# Side-chain swaps in a nanobody against a fructose-subfamily PTS IIA component

The target is the IIA component of a fructose-subfamily phosphotransferase system (PTS) from Bacillota, or one domain of it: MNIQEYISKDCVTFQLQADKKEAALKEMAELLYQAGKVKNLSLYLKAVEERELEYTTGIGGGIAIPHGKSATVPHACIAFGKSETGIAWNSLDEKPVYCVFMLAIPEHEDETHLDMLSTLARKLMHQEVQEALLQANDIDTFYQAIE

The starting binder is a nanobody: EVQLLESGGGEVQPGGSLRLSCAASGFIFRLYVMSWYRQAPGKQREWVSTIKVLGSTDYAESVKGRFTISRDNAKNTLYLQMSSLRAEDTAVYYCAARLFLRLRPNRPPESDYEYWGQGTLVTVKP

The two are predicted to dock like this:
Amino acid sequence: MNIQEYISKDCVTFQLQADKKEAALKEMAELLYQAGKVKNLSLYLKAVEERELEYTTGIGGGIAIPHGKSATVPHACIAFGKSETGIAWNSLDEKPVYCVFMLAIPEHEDETHLDMLSTLARKLMHQEVQEALLQANDIDTFYQAIE
Amino acid sequence: EVQLLESGGGEVQPGGSLRLSCAASGFIFRLYVMSWYRQAPGKQREWVSTIKVLGSTDYAESVKGRFTISRDNAKNTLYLQMSSLRAEDTAVYYCAARLFLRLRPNRPPESDYEYWGQGTLVTVKP
């Protein structure tokens, strides 16, 4: 699976403004909504927030993978947001998150959801990928980092 | 390729002890919730114990106080220390892994586990 096929350039920001997790989830969901990837912002955001309350999505290495399954998502997609200052996420390594990958999953695609989460986690835990993401400040270098 | 390889099974007298190991490769072990399951002859596979990525543990009522699950992330290995073994503990023991991102509020179904070992047989003599 090539994860960059799920990430439209309209769903990427290198200037994530939020300084807290809840605001970051909202900002990332708004990015997907404004890009037309999510048809109802409040319903999708509720699904993401409910998932995050169950257990952290901060996998370590400065990365979080918040996600939500919703009937308001017509096609699986991913948004990326980069924070310069870091956001507390209760990550597994107890360090701030700088790179947020938000996954939006259609309600009836459980198999796709599992495959995307596992593939993304496996790729993003490579230190060379993490370092490339920290250096990425434009779309071309971002796509190269996750290639 | 992903592998989960159980070892440490064998025959033991009632009241005895065994330590099972599950060696993991091909995935990032520390991101996975690890569980032991067991299947006695002619019975359905049943959950035994789970250890989460930050070390919290849970046990089936039938093994509480007798079994201890642990993990060593540096060695990519899951353990099950079994003591006070009984005839009803006779079973093939399997280790299983699921990505911690795939949360369930209750005991997850077996379909949530991405990877399974081939099992190791534990026999407690009558």

The site combines target loop residues, including Tyr55, Thr56, Thr57, Ile59 and Leu92, with His67 on a strand and helical residues such as Arg51, Glu54, Leu114, Leu117 and Ser118. The nanobody meets it with all three complementarity-determining regions (CDRs), chiefly CDR3.

Every structure and effect described here is computed, and none rests on a binding measurement. Numbering runs sequentially along each chain, without an antibody scheme. Each variant is built on and compared with the template, the best design so far. Swapped residues always belong to the binder, and their contact partners to the target.

## L54F/Y115E

Leu54 in CDR2 rests on target Tyr55 and Leu92, while Tyr115 in CDR3 hydrogen-bonds to Arg122. The double swap is predicted to bind more weakly. No reliable pose emerges, so crowding by phenylalanine and loss of the hydrogen bond are both possible causes. The starting design remains the template.

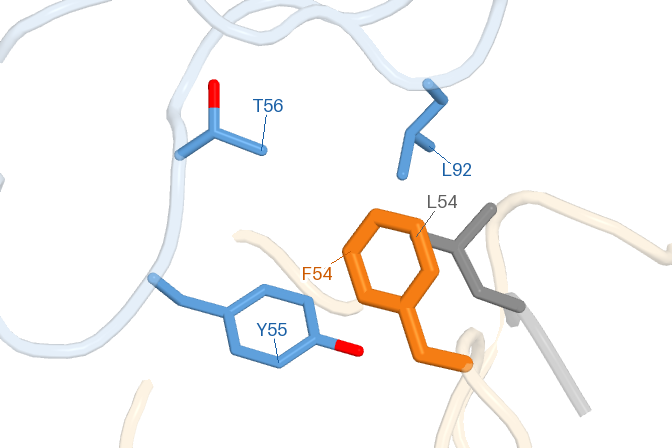
L54F beside target Tyr55, Thr56 and Leu92, with the old side chain gray, the new one orange and target residues blue. Throughout, dashed lines are the polar contacts of just the one model drawn; the text counts only contacts that most of the models share.

## V53P

Val53 in CDR2 also lies against Tyr55 and Leu92. Proline is favored by the calculation and enters the template. It keeps both partners, while binder Lys52 gains contact with Tyr55 and binder Phe100 with Thr57. Its ring restricts the backbone, perhaps holding CDR2 in a suitable shape.

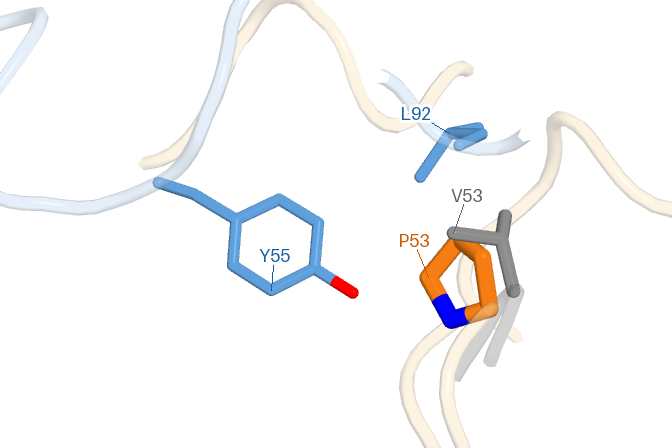
V53P beside target Tyr55 and Leu92.

## L54G

Leu54 now makes a backbone hydrogen bond to Tyr55, besides touching Tyr55 and Leu92. The predicted effect of glycine is negative, so leucine stays. The hydrogen bond survives but the packing disappears, suggesting that the side chain makes its own contribution.

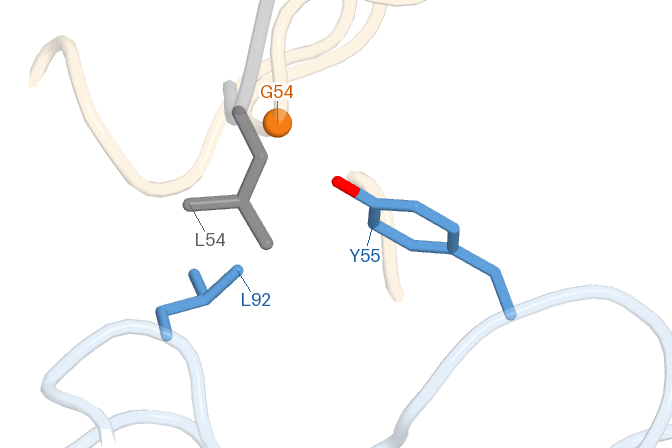
L54G beside target Tyr55 and Leu92.

## L99Y/F100D

In CDR3, Leu99 touches Ala121, and Phe100 nestles among Tyr55, Thr56, Thr57, Ile59 and Leu92. This variant is predicted to bind far worse and is dropped. Its placement is uncertain. Burying aspartate's charge could be costly, as could fitting the larger tyrosine.

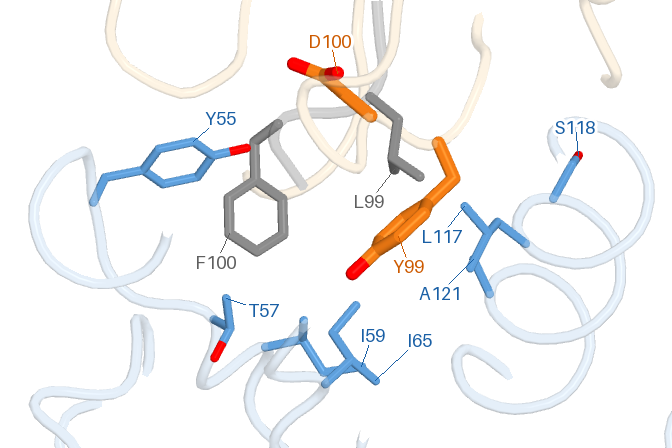
L99Y/F100D among target residues including Tyr55, Ile59, Leu117 and Ala121.

## L99V/L101E/R102N

Leu99 meets Ala121, and Arg102 meets Leu114. Between them, Leu101 contacts Thr57, Ile59, Ile65, His67 and Leu117, with backbone hydrogen bonds to Arg51 and His67. The calculation strongly disfavors the combination, and the template stands. There is no dependable pose, though a glutamate in such nonpolar surroundings is one plausible cause.

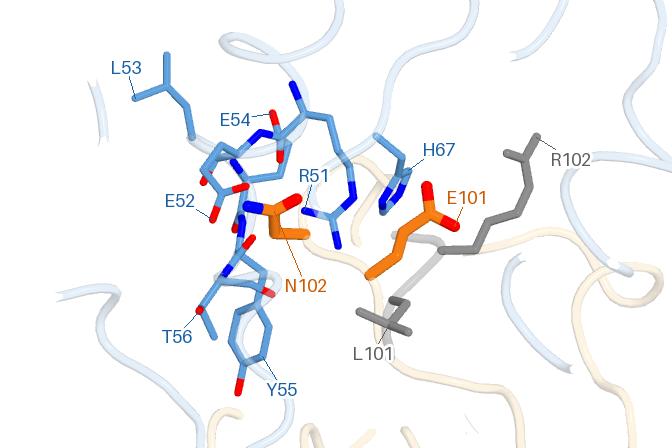
L101E and R102N laid onto the earlier design's pose, near target Arg51, Glu54, Tyr55 and His67.

## K52L/L101V/P105N

Lys52 in CDR2 leans on Tyr55, Leu101 occupies its largely nonpolar patch, and Pro105 in CDR3 grazes Glu54. These swaps are expected to reduce affinity greatly, and none is kept. The binding geometry is unresolved. Valine may be too short for the patch, but its effect cannot be separated from the others.

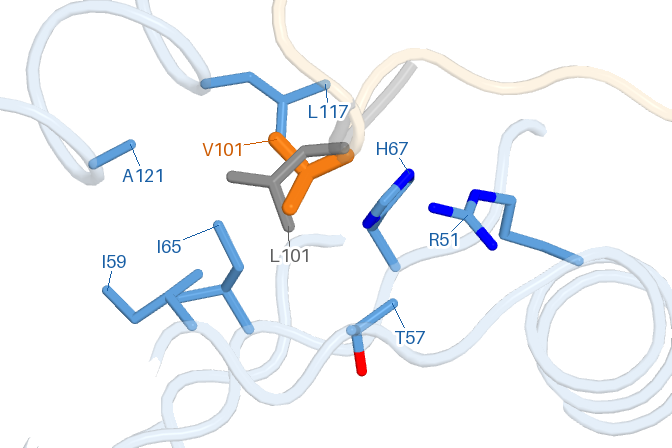
L101V near target Ile59, Ile65, His67 and Leu117.

## F100P/L101F

Phe100 and Leu101 together cover the target from Tyr55 and Leu92 across to His67 and Leu117. The variant is predicted to bind much more weakly and is set aside. It cannot be placed with confidence. Proline may bend the loop unsuitably, and an aromatic ring one position along need not fit where leucine does.

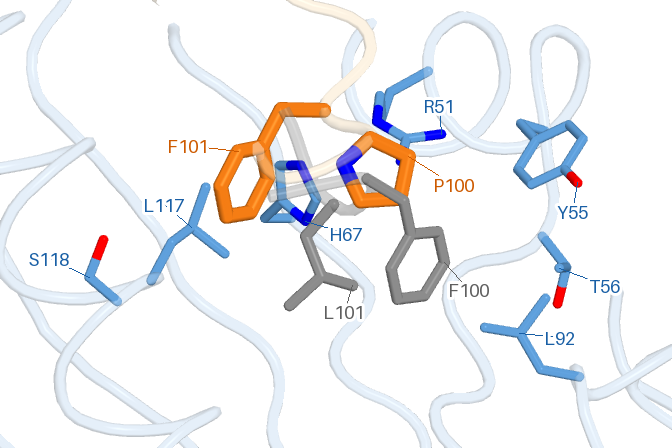
F100P/L101F laid onto the earlier design's pose, near target Tyr55, His67, Leu92 and Leu117.

## R30G/R98L/N106Y

Arg30 in CDR1 only brushes Leu92, while Arg98 and Asn106 in CDR3 have no consistent partners. The predicted effect is strongly positive, and all three swaps join the template.

Gly30 still brushes Leu92, Leu98 has no steady contact, and Tyr106 lightly touches Glu54. Elsewhere, binder Lys52 gains a salt bridge to Glu54, and binder Leu103 a backbone hydrogen bond to Arg51. The swapped residues' own contacts explain little, so the benefit may come from repositioned loops. No single swap can take the credit.

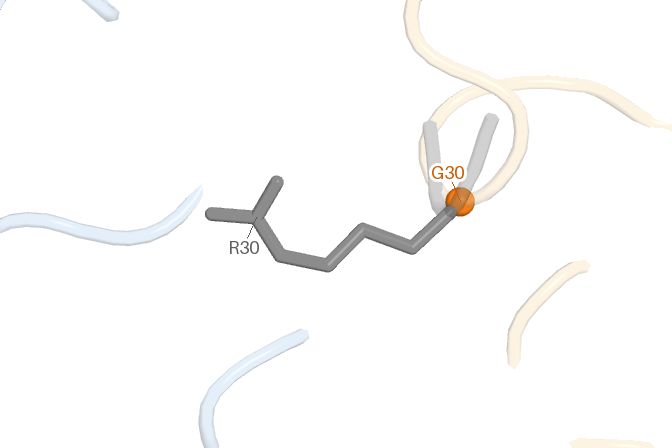
R30G, with no target residue close enough to be drawn.

## P53V

Pro53 sits against Tyr55 and Leu92, and this swap restores the original valine. The variant is predicted to bind far worse, so proline stays. Valine keeps both partners, and binder Arg102 and Glu114 even gain contact with Leu117 and a hydrogen bond to Ser118, respectively. Contacts therefore do not explain the loss, which again suggests a role for backbone shape.

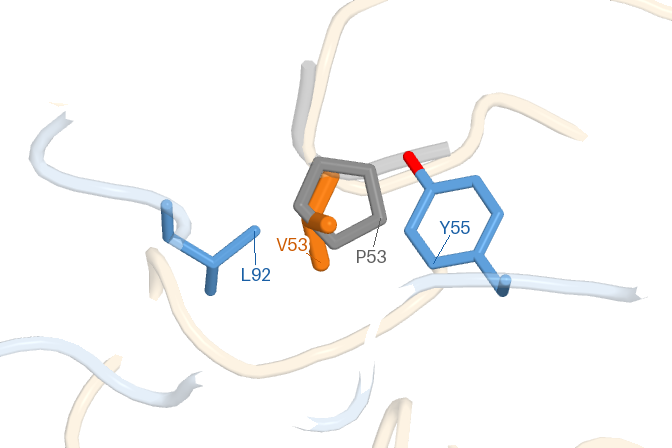
P53V beside target Tyr55 and Leu92.

## G30L/F100K

Gly30 skims Leu92, while Phe100 packs into the target loops and now has a backbone hydrogen bond to Arg51. The pair is strongly disfavored by the calculation and is discarded. No trustworthy pose results. Charged, flexible lysine probably replaces the ring poorly, although leucine at position 30 may also contribute.

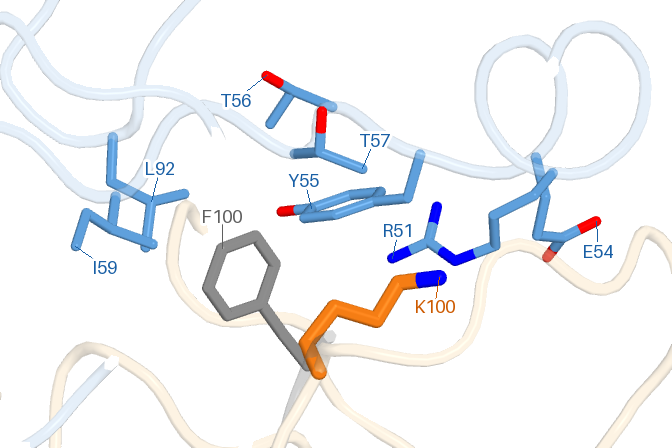
F100K laid onto the earlier design's pose, near target Arg51, Tyr55, Ile59 and Leu92.

## P53F

Phenylalanine replaces Pro53 at its contact with Tyr55 and Leu92. This swap is expected to reduce affinity sharply, leaving the template unchanged. The new contacts are uncertain. Like valine, phenylalanine is nonpolar but lacks proline's backbone constraint, and its bulk may add a further penalty.

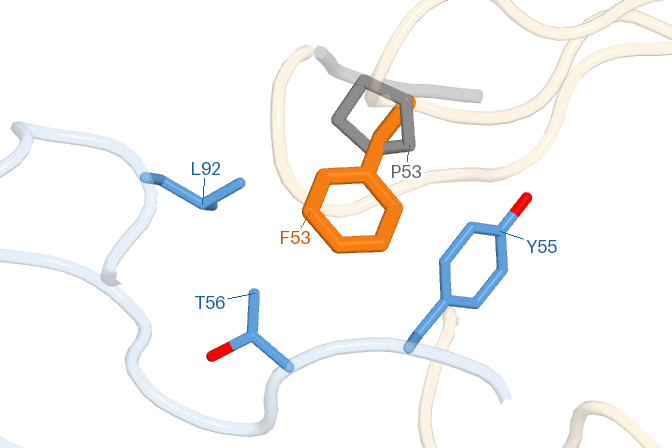
P53F beside target Tyr55, Thr56 and Leu92.

## L99T

In this template, Leu99 lies against the helical residues Leu117 and Ser118. With threonine, the nanobody is predicted to bind much more weakly, so leucine is retained. Thr99 loses Leu117 and scarcely reaches Ser118. A shorter, more polar side chain seems unable to cover this surface.

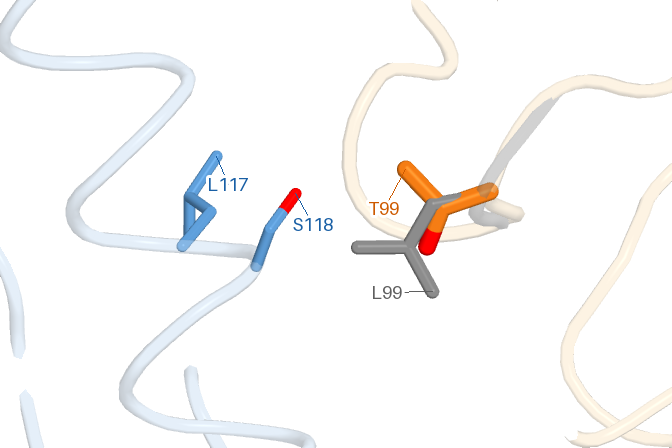
L99T beside target Leu117 and Ser118.

## L103E

Leu103 in CDR3 rests on Tyr55 and hydrogen-bonds through its backbone to Arg51. The predicted effect of glutamate is strongly negative, and the swap is rejected. Glu103 loses both interactions and only grazes Arg51. A nearby opposite charge does not guarantee a salt bridge, and leucine's packing may be what positions the backbone.

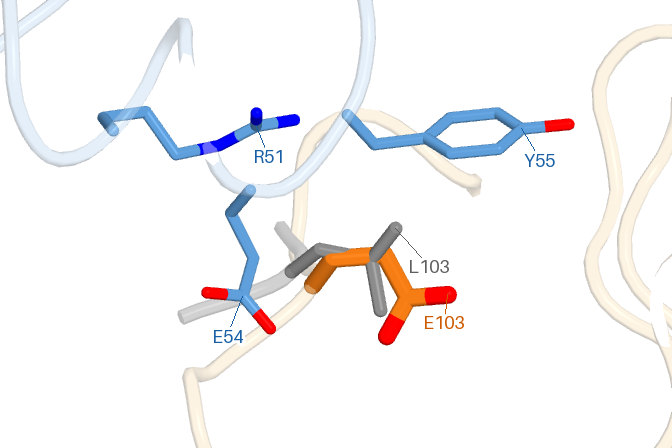
L103E beside target Arg51, Glu54 and Tyr55.

## L101S

Leu101 contacts Thr57, Ile59, Ile65, His67 and Leu117, with a backbone hydrogen bond to His67. The serine variant is predicted to bind far worse and is not kept. Although no clear pose emerges, this single swap isolates position 101. Small, polar serine presumably leaves the nonpolar patch unfilled.

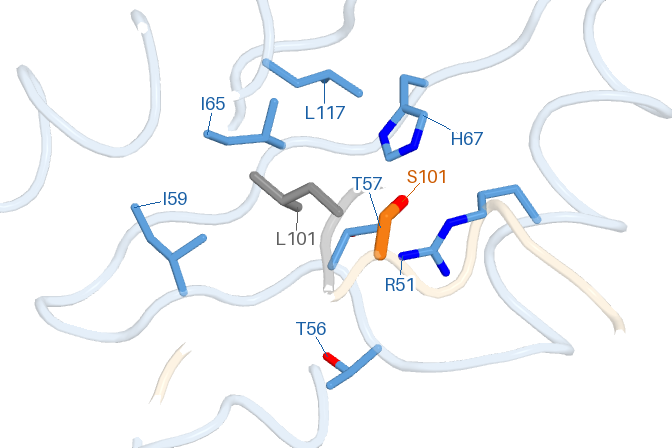
L101S laid onto the earlier design's pose, near target Ile59, Ile65, His67 and Leu117.

## R104K/P105G

In CDR3, Arg104 makes marginal contact with Glu54, and Pro105 now rests on Glu50. The variant is predicted to bind more tightly and becomes the template. Lys104 has no steady partner and Gly105 only brushes Glu54, but binder Tyr106 gains a backbone hydrogen bond to Glu54. Glycine's flexibility may permit that bond, though neither swap is tested alone.

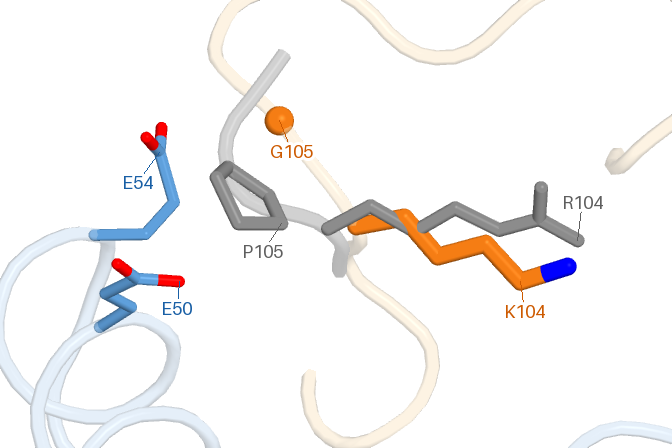
R104K/P105G beside target Glu50 and Glu54.

## R102S

Arg102 lies against Leu114 on a target helix. The predicted effect of serine is roughly neutral, and the template keeps arginine. Ser102 lightly touches Leu114 and Leu117, so neither a long side chain nor a positive charge appears essential here.

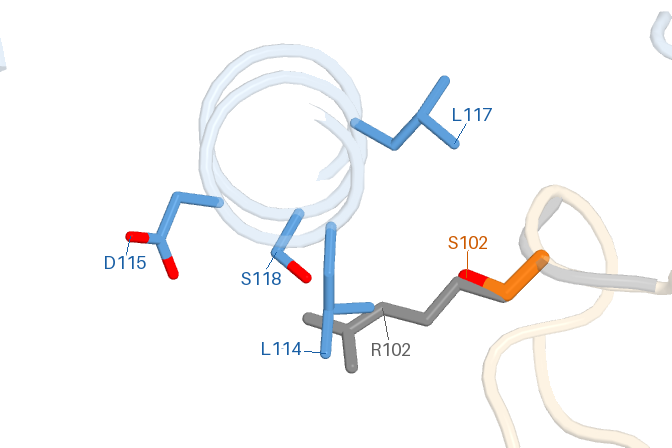
R102S beside target Leu114, Asp115, Leu117 and Ser118.

## F100G/L101F/Y106N

Phe100 and Leu101 pack around Ile59 and make backbone hydrogen bonds to Arg51 and His67, respectively, while the backbone of Tyr106 bonds to Glu54. The calculation heavily disfavors this variant, so the template stands. Without a reliable pose the cause is uncertain, but removing the ring at position 100 and enlarging residue 101 could each disrupt the central packing.

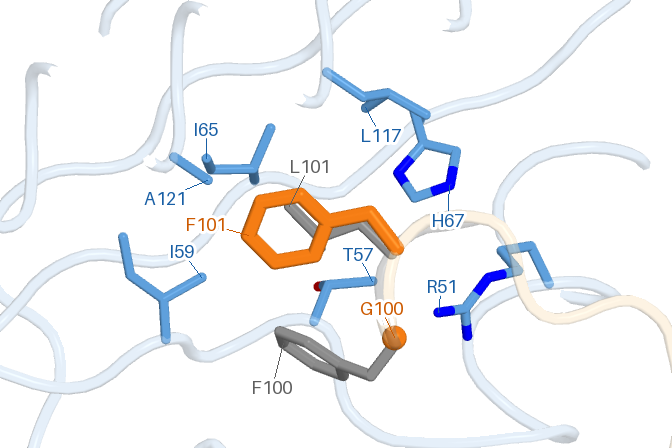
F100G and L101F laid onto the earlier design's pose, near target Arg51, Ile59, His67 and Leu117.

## The final design and what this target wants

The best design carries R30G/V53P/R98L/R104K/P105G/N106Y and is predicted to bind far more tightly than the start, with a confidently modelled interface.

Its sequence is: EVQLLESGGGEVQPGGSLRLSCAASGFIFGLYVMSWYRQAPGKQREWVSTIKPLGSTDYAESVKGRFTISRDNAKNTLYLQMSSLRAEDTAVYYCAALLFLRLKGYRPPESDYEYWGQGTLVTVKP

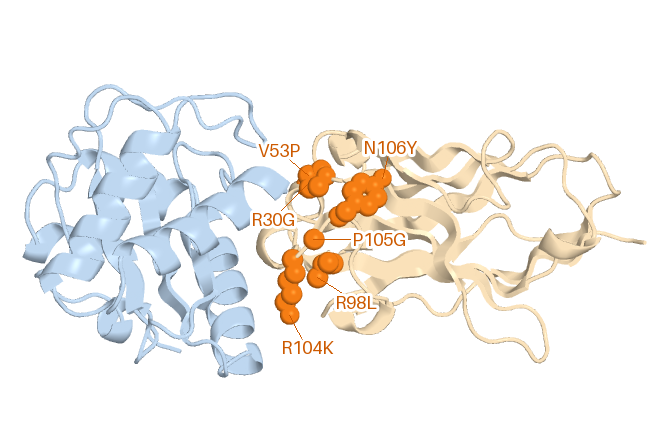
The final complex, with the target pale blue, the binder pale orange and side chains that differ from the start as orange spheres.

The predictions favor a nonpolar CDR3 core. Binder Leu99 covers target Leu117, Ser118 and Ala121, aromatic Phe100 lies among Tyr55, Ile59 and Leu92, Leu101 fills the patch around Ile65 and His67, and Leu103 rests on Tyr55. Backbone hydrogen bonds tie this loop to target Arg51, Glu54 and His67.

In CDR2, they favor rigid Pro53 and aliphatic Leu54 against target Tyr55 and Leu92, alongside a salt bridge from Lys52 to target Glu54. Binder Gly30, Leu98 and Tyr106 are favored as a group, as are Lys104 and Gly105, possibly through loop shape. Position 102 tolerates serine.

The predictions argue against small polar or charged residues in the nonpolar core, against replacing Pro53, and against stripping the side chain from Leu54. No variant that adds an aromatic ring at binder position 53, 54, 99 or 101 is favored, although most of those also carry other swaps.